The target is a toxin of the PemK/MazF family, from a type II toxin-antitoxin system. The site considered here was a surface of strands and loops, bordered by a short stretch of helix, and the binder was a nanobody.

Target sequence: MTFKRWEIWWAKVKFEDSDEVKKRPVLIINSNVVAIIAYKMTSTNRGDKSPNYQVREWKAAGLTKETSIRFDKVLRLNANDFDTKIGELTERDRLLISNRLQI

Starting nanobody: DVQLVESGGGLVQAGGSLGLSCAASGTDFSKYIVGWYRQAPGKQREMVATSNINSKAYYADSAKGRFTISRDNAKNTVYLQMNSLKPEDTAVYYCNYIKLKGGGGADEYWGQGTQVTVSS

Modelled complex:
């Protein structure tokens, strides 16, 4: 199974303050043989200022609710952590994120 | 109470076809991402195909070109048409419904599974 930048997936994520593993949507940023690097996403309203980015076209991207990306929550995941492909960010959101992160 | 029932599994010869279906009750299916997963003995469960709320389909590499997912929101049913079946497709096939709930977590349901066996 391959993971490409801008894809959105449901993934099993271990929380820092707990032994709990919970499913969260994540945005794929980079993928190589060793690891998949992703940002955590949340439907909790956290605004649209750094380190938070409010997805503009969340429905077109396949998300089921208004959703933001937390750039301060970088995750290193393995392929076994992923369950469900949600979709991909639209070109509009990719451009806005690229400009904000200068990538 | 949400319940998912898979059907359509069975024994088929290599090169054959099967159609799976998964009917949901107790929820509004149109608000979920729906998918098919499989688990062979001694292996981890893996995604086969998903359909998001826009009915956009995504496939695992092993399924591309052979399998087709579709959804019928009016019947609360997701389908998997499997063509050109191979012995390595032998597994229990599960349907899955998932969406975000308030607070950022998952609202997720699994079926009990249907066995698909492909003989050589």

Numbering runs sequentially along each chain and follows no antibody scheme. All structures and binding changes came from a prediction model's assessment of each variant, and none was measured.

At the start, the nanobody's CDR2 lay against target residues Lys59 to Thr64 and Thr84 to Gly87, and its framework Tyr37 met target Asp83 and Thr84. CDR3 covered target Trp10 and reached Lys23, Arg24 and Ser43. Every change was made in the nanobody and judged against the working design, meaning the best one so far, initially the starting sequence.

The first design changed tyrosine 58 to histidine, and computed binding went down sharply. In CDR2, Tyr58 had rested against target Lys85 and Gly87. The variant could not be placed reliably on the target, so its contacts are unknown, but a smaller, more polar ring may cover that surface less well.

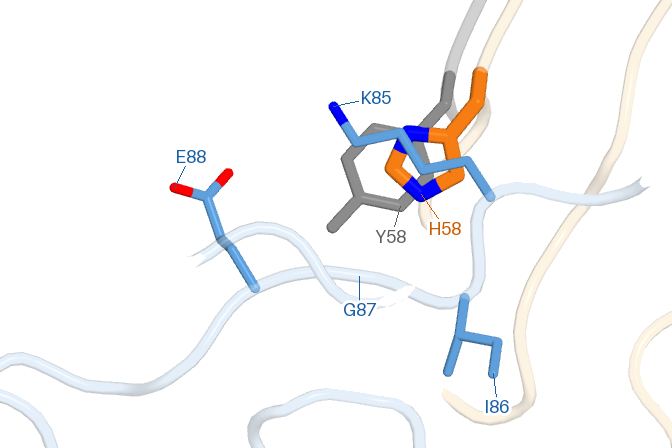
Tyrosine 58 to histidine near target Lys85 and Gly87, with the old side chain in gray, the new one in orange and target residues in blue. Only one of the repeated predictions is pictured each time, with dashes for its possible hydrogen bonds; the text counts only contacts that most of the models share.

Changing glycine 104 to arginine, in CDR3, was strongly disfavored by the calculation. The glycine backbone had hydrogen-bonded to target Arg24 and Ser43, and no dependable binding mode remained. A long, positive side chain plausibly crowded this close approach and repelled Arg24.

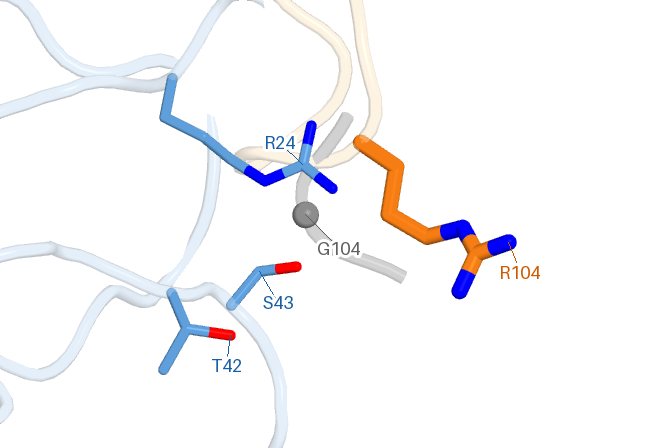
Glycine 104 to arginine near target Arg24, Thr42 and Ser43.

The next design paired tyrosine 58 to phenylalanine with glycine 104 to serine, and was expected to reduce affinity greatly. One change removed a hydroxyl beside target Lys85, while the other added a side chain near target Arg24 and Ser43. The complex became uncertain, and neither change could be blamed individually.

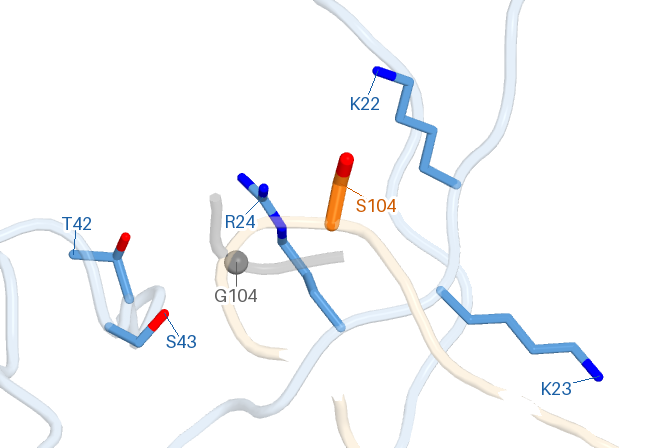
Glycine 104 to serine near target Lys23, Arg24 and Ser43.

With asparagine 52 to leucine, computed binding fell steeply. Asn52 of CDR2 had lain against target Gly62 and hydrogen-bonded to the backbone of Ile86. Leucine is similar in size but lacks the amide, which may explain why the model found no convincing placement.

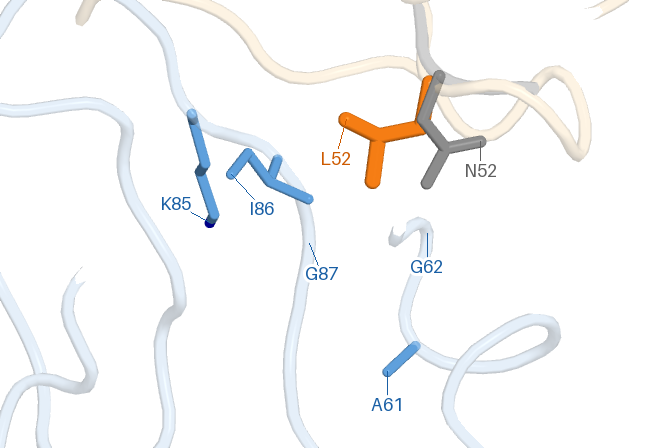
Asparagine 52 to leucine, overlaid on the earlier complex near target Gly62 and Ile86.

Isoleucine 98 to phenylalanine and leucine 100 to lysine, made together, were heavily disfavored by the calculation. Both original CDR3 residues had touched target Trp10, and Leu100 had also packed against Pro25, Ser43 and Lys65. Putting a charge into that snug position could be costly, but with two changes and no trustworthy structure, the cause stayed open.

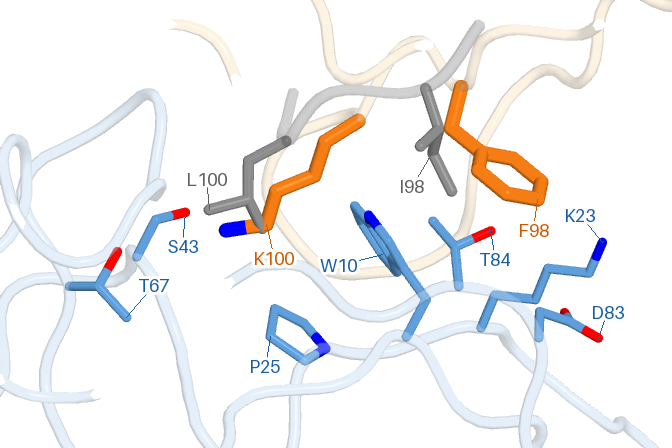
Isoleucine 98 to phenylalanine and leucine 100 to lysine near target Trp10, Pro25 and Ser43.

Asparagine 52 to methionine was expected to reduce affinity substantially, and its position on the target was unresolved. Methionine is more flexible than leucine, yet equally unable to replace the amide's bond to target Ile86. Together, these substitutions suggested that the position needed a polar group.

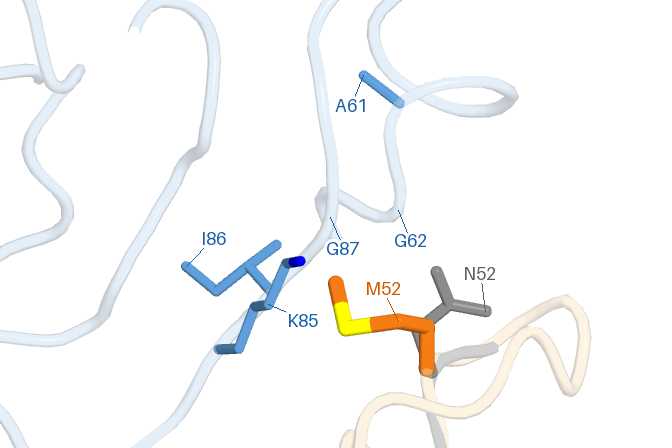
Asparagine 52 to methionine, overlaid on the earlier complex near target Gly62 and Ile86.

Combining isoleucine 98 to arginine with glycine 104 to serine made computed binding go up. Arg98 still lay against target Trp10 and added a salt bridge to Asp83, although it also approached the positive Lys23. Arginine suits such a spot because its hydrocarbon stem can pack while its tip pairs with an acid. Ser104 gave up the glycine's backbone bonds and only grazed target Phe15, Lys22 and Arg24. Elsewhere, nanobody Tyr37 and Thr50 rearranged their hydrogen bonds to the target strand. The pair entered the working design, with their separate contributions unknown.

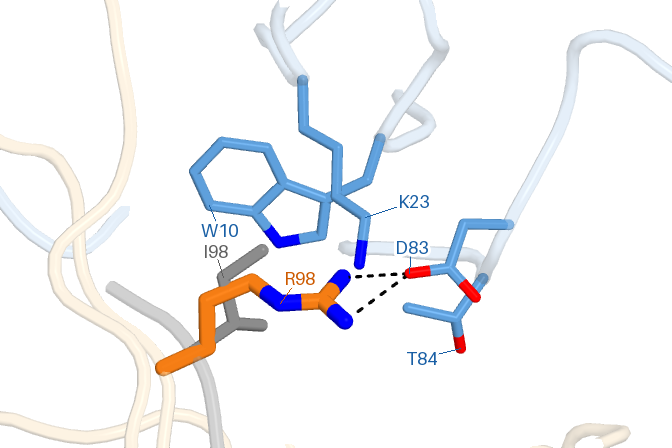
Isoleucine 98 to arginine near target Trp10, Lys23 and Asp83.

The calculation strongly disfavored isoleucine 53 to aspartate. This CDR2 isoleucine had nestled against target Lys59, Gly62 and Thr64, and the variant had no reliable bound structure. Despite the nearby lysine, nonpolar packing appeared to matter more than an opposite charge.

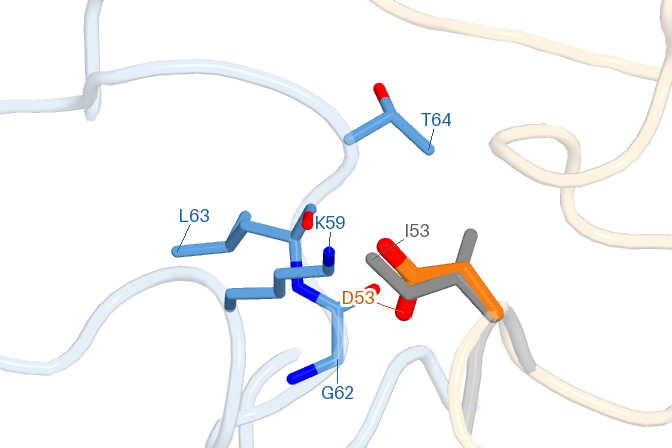
Isoleucine 53 to aspartate, overlaid on the earlier complex near target Lys59, Gly62 and Thr64.

Alanine 106 to valine was expected to enhance affinity. Both side chains packed against target Trp10, and the larger valine probably covered the indole ring more fully. The gain came even though nanobody Gly103 lost a backbone bond to target Thr42. Val106 was carried forward in the working design.

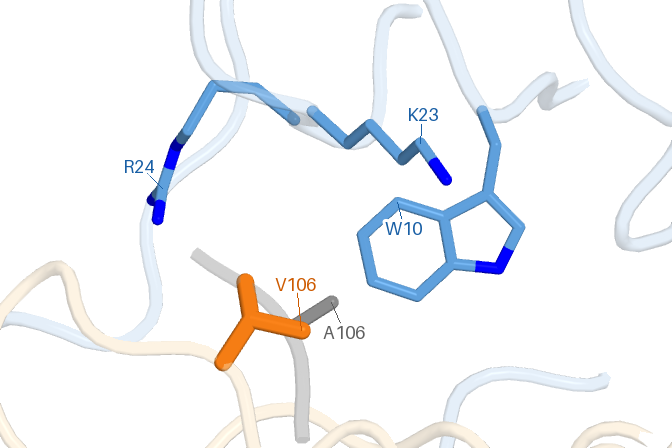
Alanine 106 to valine near target Trp10, Lys23 and Arg24.

Arginine 98 to phenylalanine, together with glycine 103 to aspartate, left computed binding essentially unchanged. Phe98 kept the contact with target Trp10, shedding both the salt bridge to Asp83 and the proximity to Lys23. Asp103 merely brushed target Thr44, where the glycine backbone had bonded to Ser43 and Thr44. Opposing effects could have cancelled, and the pair was not adopted.

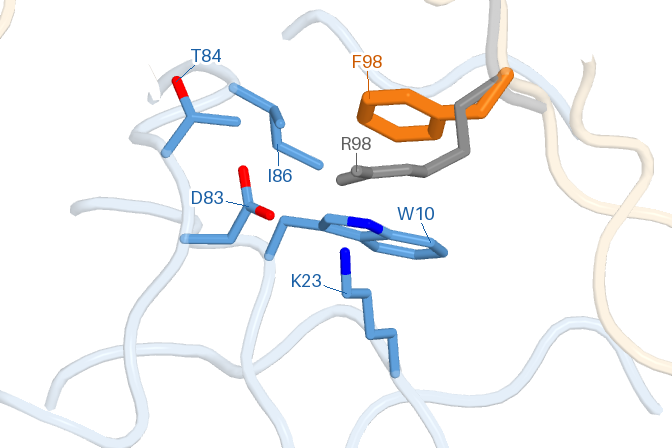
Arginine 98 to phenylalanine near target Trp10, Lys23 and Asp83.

On its own, glycine 103 to aspartate was disfavored by the calculation. Asp103 formed salt bridges to target Arg24 and Arg46 and a hydrogen bond to Thr42, so its own contacts did not explain the result. The loop's backbone bonds shifted, however, with nanobody Lys101 releasing target Ser43 and Ser104 releasing Arg24, and this may have outweighed the new charge pairs. The comparison also implied that Phe98 had compensated for Asp103 in the previous design.

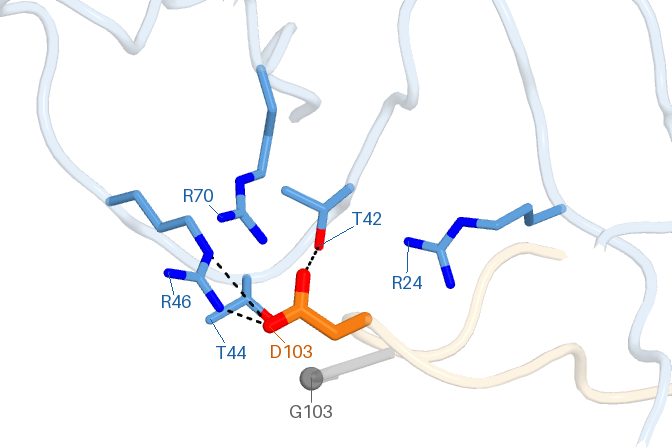
Glycine 103 to aspartate near target Arg24, Thr42, Thr44 and Arg46, with the earlier nanobody overlaid on the new complex.

Computed binding dropped markedly with glutamate 108 to asparagine. Glu108, late in CDR3, had formed a salt bridge to target Lys23. A shorter, neutral amide cannot reproduce that pairing, and the model no longer settled on a binding mode.

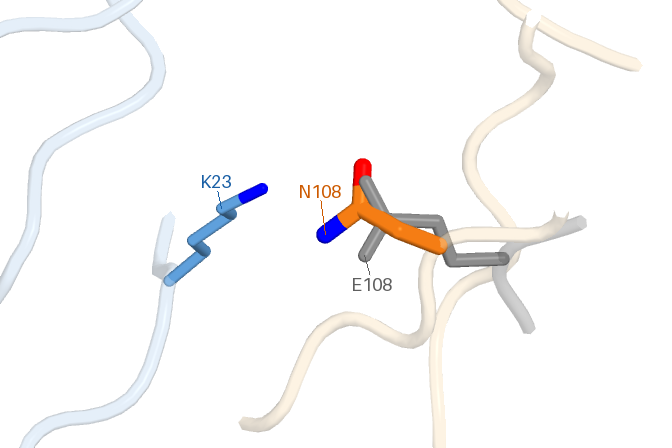
Glutamate 108 to asparagine, overlaid on the earlier complex near target Lys23.

Glutamate 108 to threonine was expected to reduce affinity considerably. Thr108 made no lasting contact with the target, and the disturbance spread: nanobody Ile33 left target Thr64, and Tyr37 left Asp83. A new salt bridge from nanobody Lys56 to target Glu88 evidently did not make up for the losses.

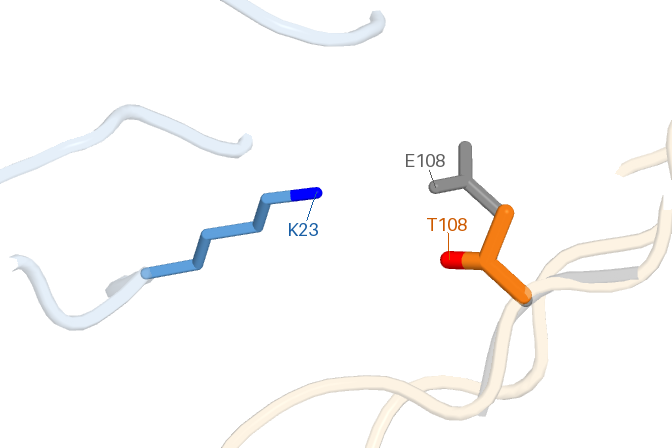
Glutamate 108 to threonine near target Lys23, with the earlier nanobody overlaid on the new complex.

The calculation was largely indifferent to glycine 105 to glutamine. The glycine had only skimmed target Arg24, and the glutamine found no consistent partner, while neighboring Ser104 lost its backbone bond to Arg24. The position probably faced solvent, and the working design kept glycine.

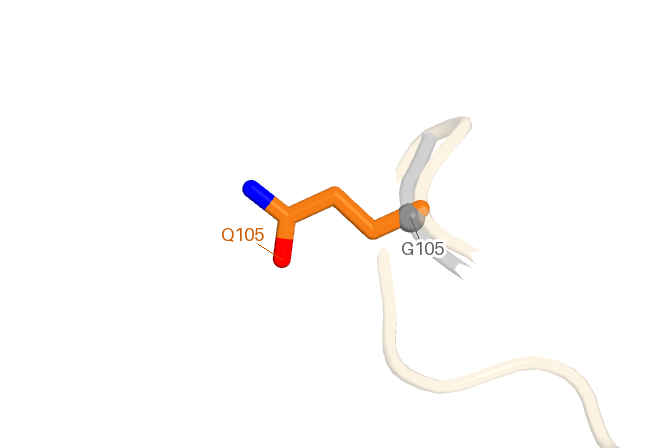
Glycine 105 to glutamine, with no target residue near enough to be drawn.

After glycine 102 to alanine, computed binding stayed about level. Either residue made only glancing contact with target Ser43 and Lys65, so the extra methyl group seemed to have little to pack against or collide with. This change was also set aside.

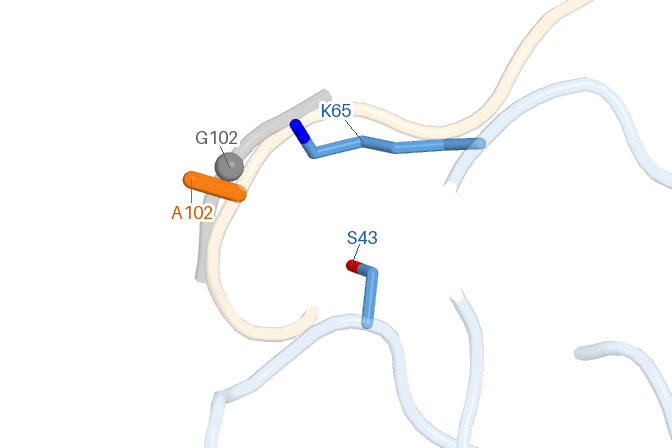
Glycine 102 to alanine near target Ser43 and Lys65.

Asparagine 54 to aspartate was expected to reduce affinity by a wide margin. Asn54 of CDR2 had hydrogen-bonded to the backbone of target Lys59, whereas Asp54 hardly reached Lys59 or Ala60. The amide can donate a hydrogen to a backbone carbonyl and a carboxylate cannot, which was a likely cause. Nanobody Tyr37 and Thr50 also lost their bonds to target Asp83 and Thr84.

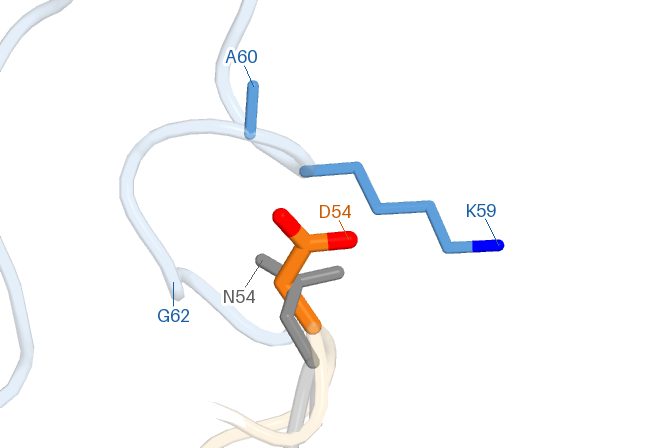
Asparagine 54 to aspartate near target Lys59, Ala60 and Gly62.

Glutamate 108 to aspartate sent computed binding far down. The charge was preserved, but the shorter side chain scarcely reached target Lys23, and the salt bridge disappeared. Taken with the asparagine and threonine results, this suggested that length was needed as well as charge.

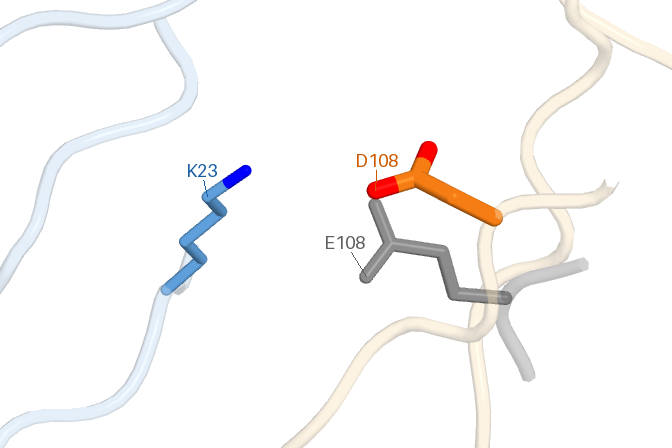
Glutamate 108 to aspartate near target Lys23.

Serine 104 to glycine, a return to the starting residue, was favored by the calculation. In the working design, the serine backbone had come to bond with target Arg24; the glycine bonded to Ser43 and Thr44 instead. Nanobody Leu100 gained packing against Ser43, while Gly103 gave up its bond there. Without a side chain, the loop could presumably settle more closely against the target. Gly104 joined the working design, and the result pointed to Arg98 as the likely source of the earlier paired gain.

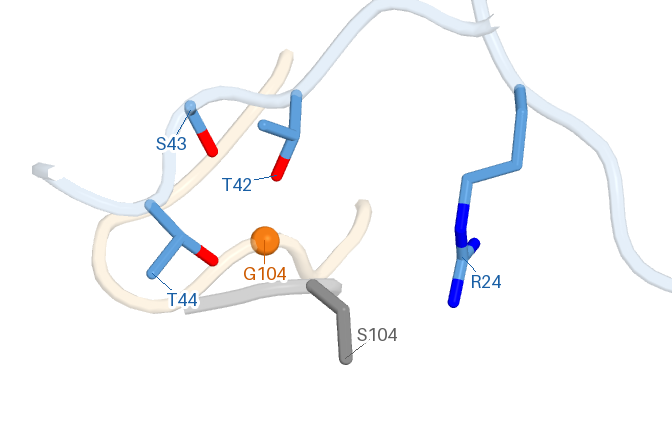
Serine 104 to glycine near target Arg24, Ser43 and Thr44.

Leucine 100 to tyrosine was expected to reduce affinity severely. Leu100 had fitted among target Trp10, Pro25 and Ser43, with its backbone bonded to Thr64. The variant yielded no credible complex, perhaps because a long, rigid ring with a polar tip could not occupy the same space.

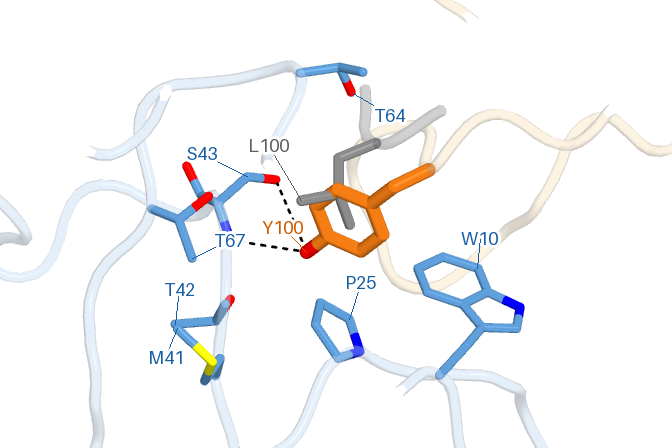
Leucine 100 to tyrosine near target Trp10, Pro25, Ser43 and Thr64.

The best design overall differed from the start by isoleucine 98 to arginine and alanine 106 to valine. Its computed binding was far stronger than the starting nanobody's, and its interface was predicted with confidence.

Final nanobody: DVQLVESGGGLVQAGGSLGLSCAASGTDFSKYIVGWYRQAPGKQREMVATSNINSKAYYADSAKGRFTISRDNAKNTVYLQMNSLKPEDTAVYYCNYRKLKGGGGVDEYWGQGTQVTVSS

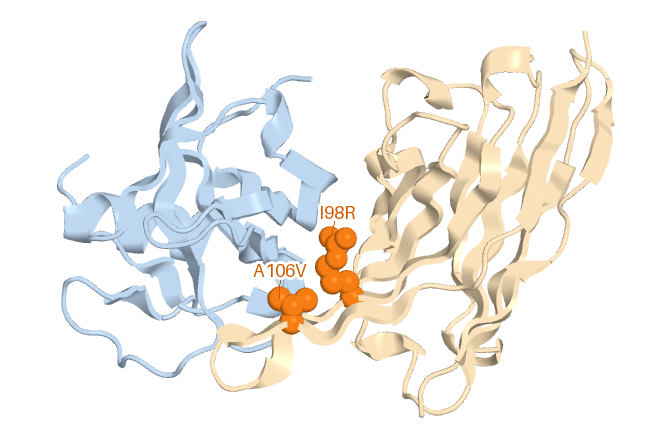
The whole final complex, with the target in pale blue, the nanobody in pale orange and the side chains that differ from the start as orange spheres.

For this target, the predictions favored close packing around Trp10, supplied by nanobody Ile33, Arg98, Leu100 and Val106. Valine did better than alanine at 106, while leucine at 100 was best left in place. Arginine at 98 could also pair with target Asp83, though phenylalanine was tolerated there alongside Asp103. Position 108 called for glutamate, with both the charge and the reach to meet target Lys23.

In CDR2, the predictions favored amides at 52 and 54 for the target backbone at Ile86 and Lys59, a nonpolar side chain at 53, and tyrosine at 58 against target Lys85. Framework Tyr37 and Thr50 of CDR2 held target Asp83 and Thr84, though neither was varied. Glycines at 103 and 104 were preferred for backbone bonding to target Ser43 and Thr44, whereas 102 and 105 accepted the substitutions tried without benefit. The changes to avoid, by these calculations, were added bulk at 100 or 104, nonpolar replacements at 52, shorter side chains at 108, and aspartate alone at 53, 54 or 103, even with a positive target residue nearby.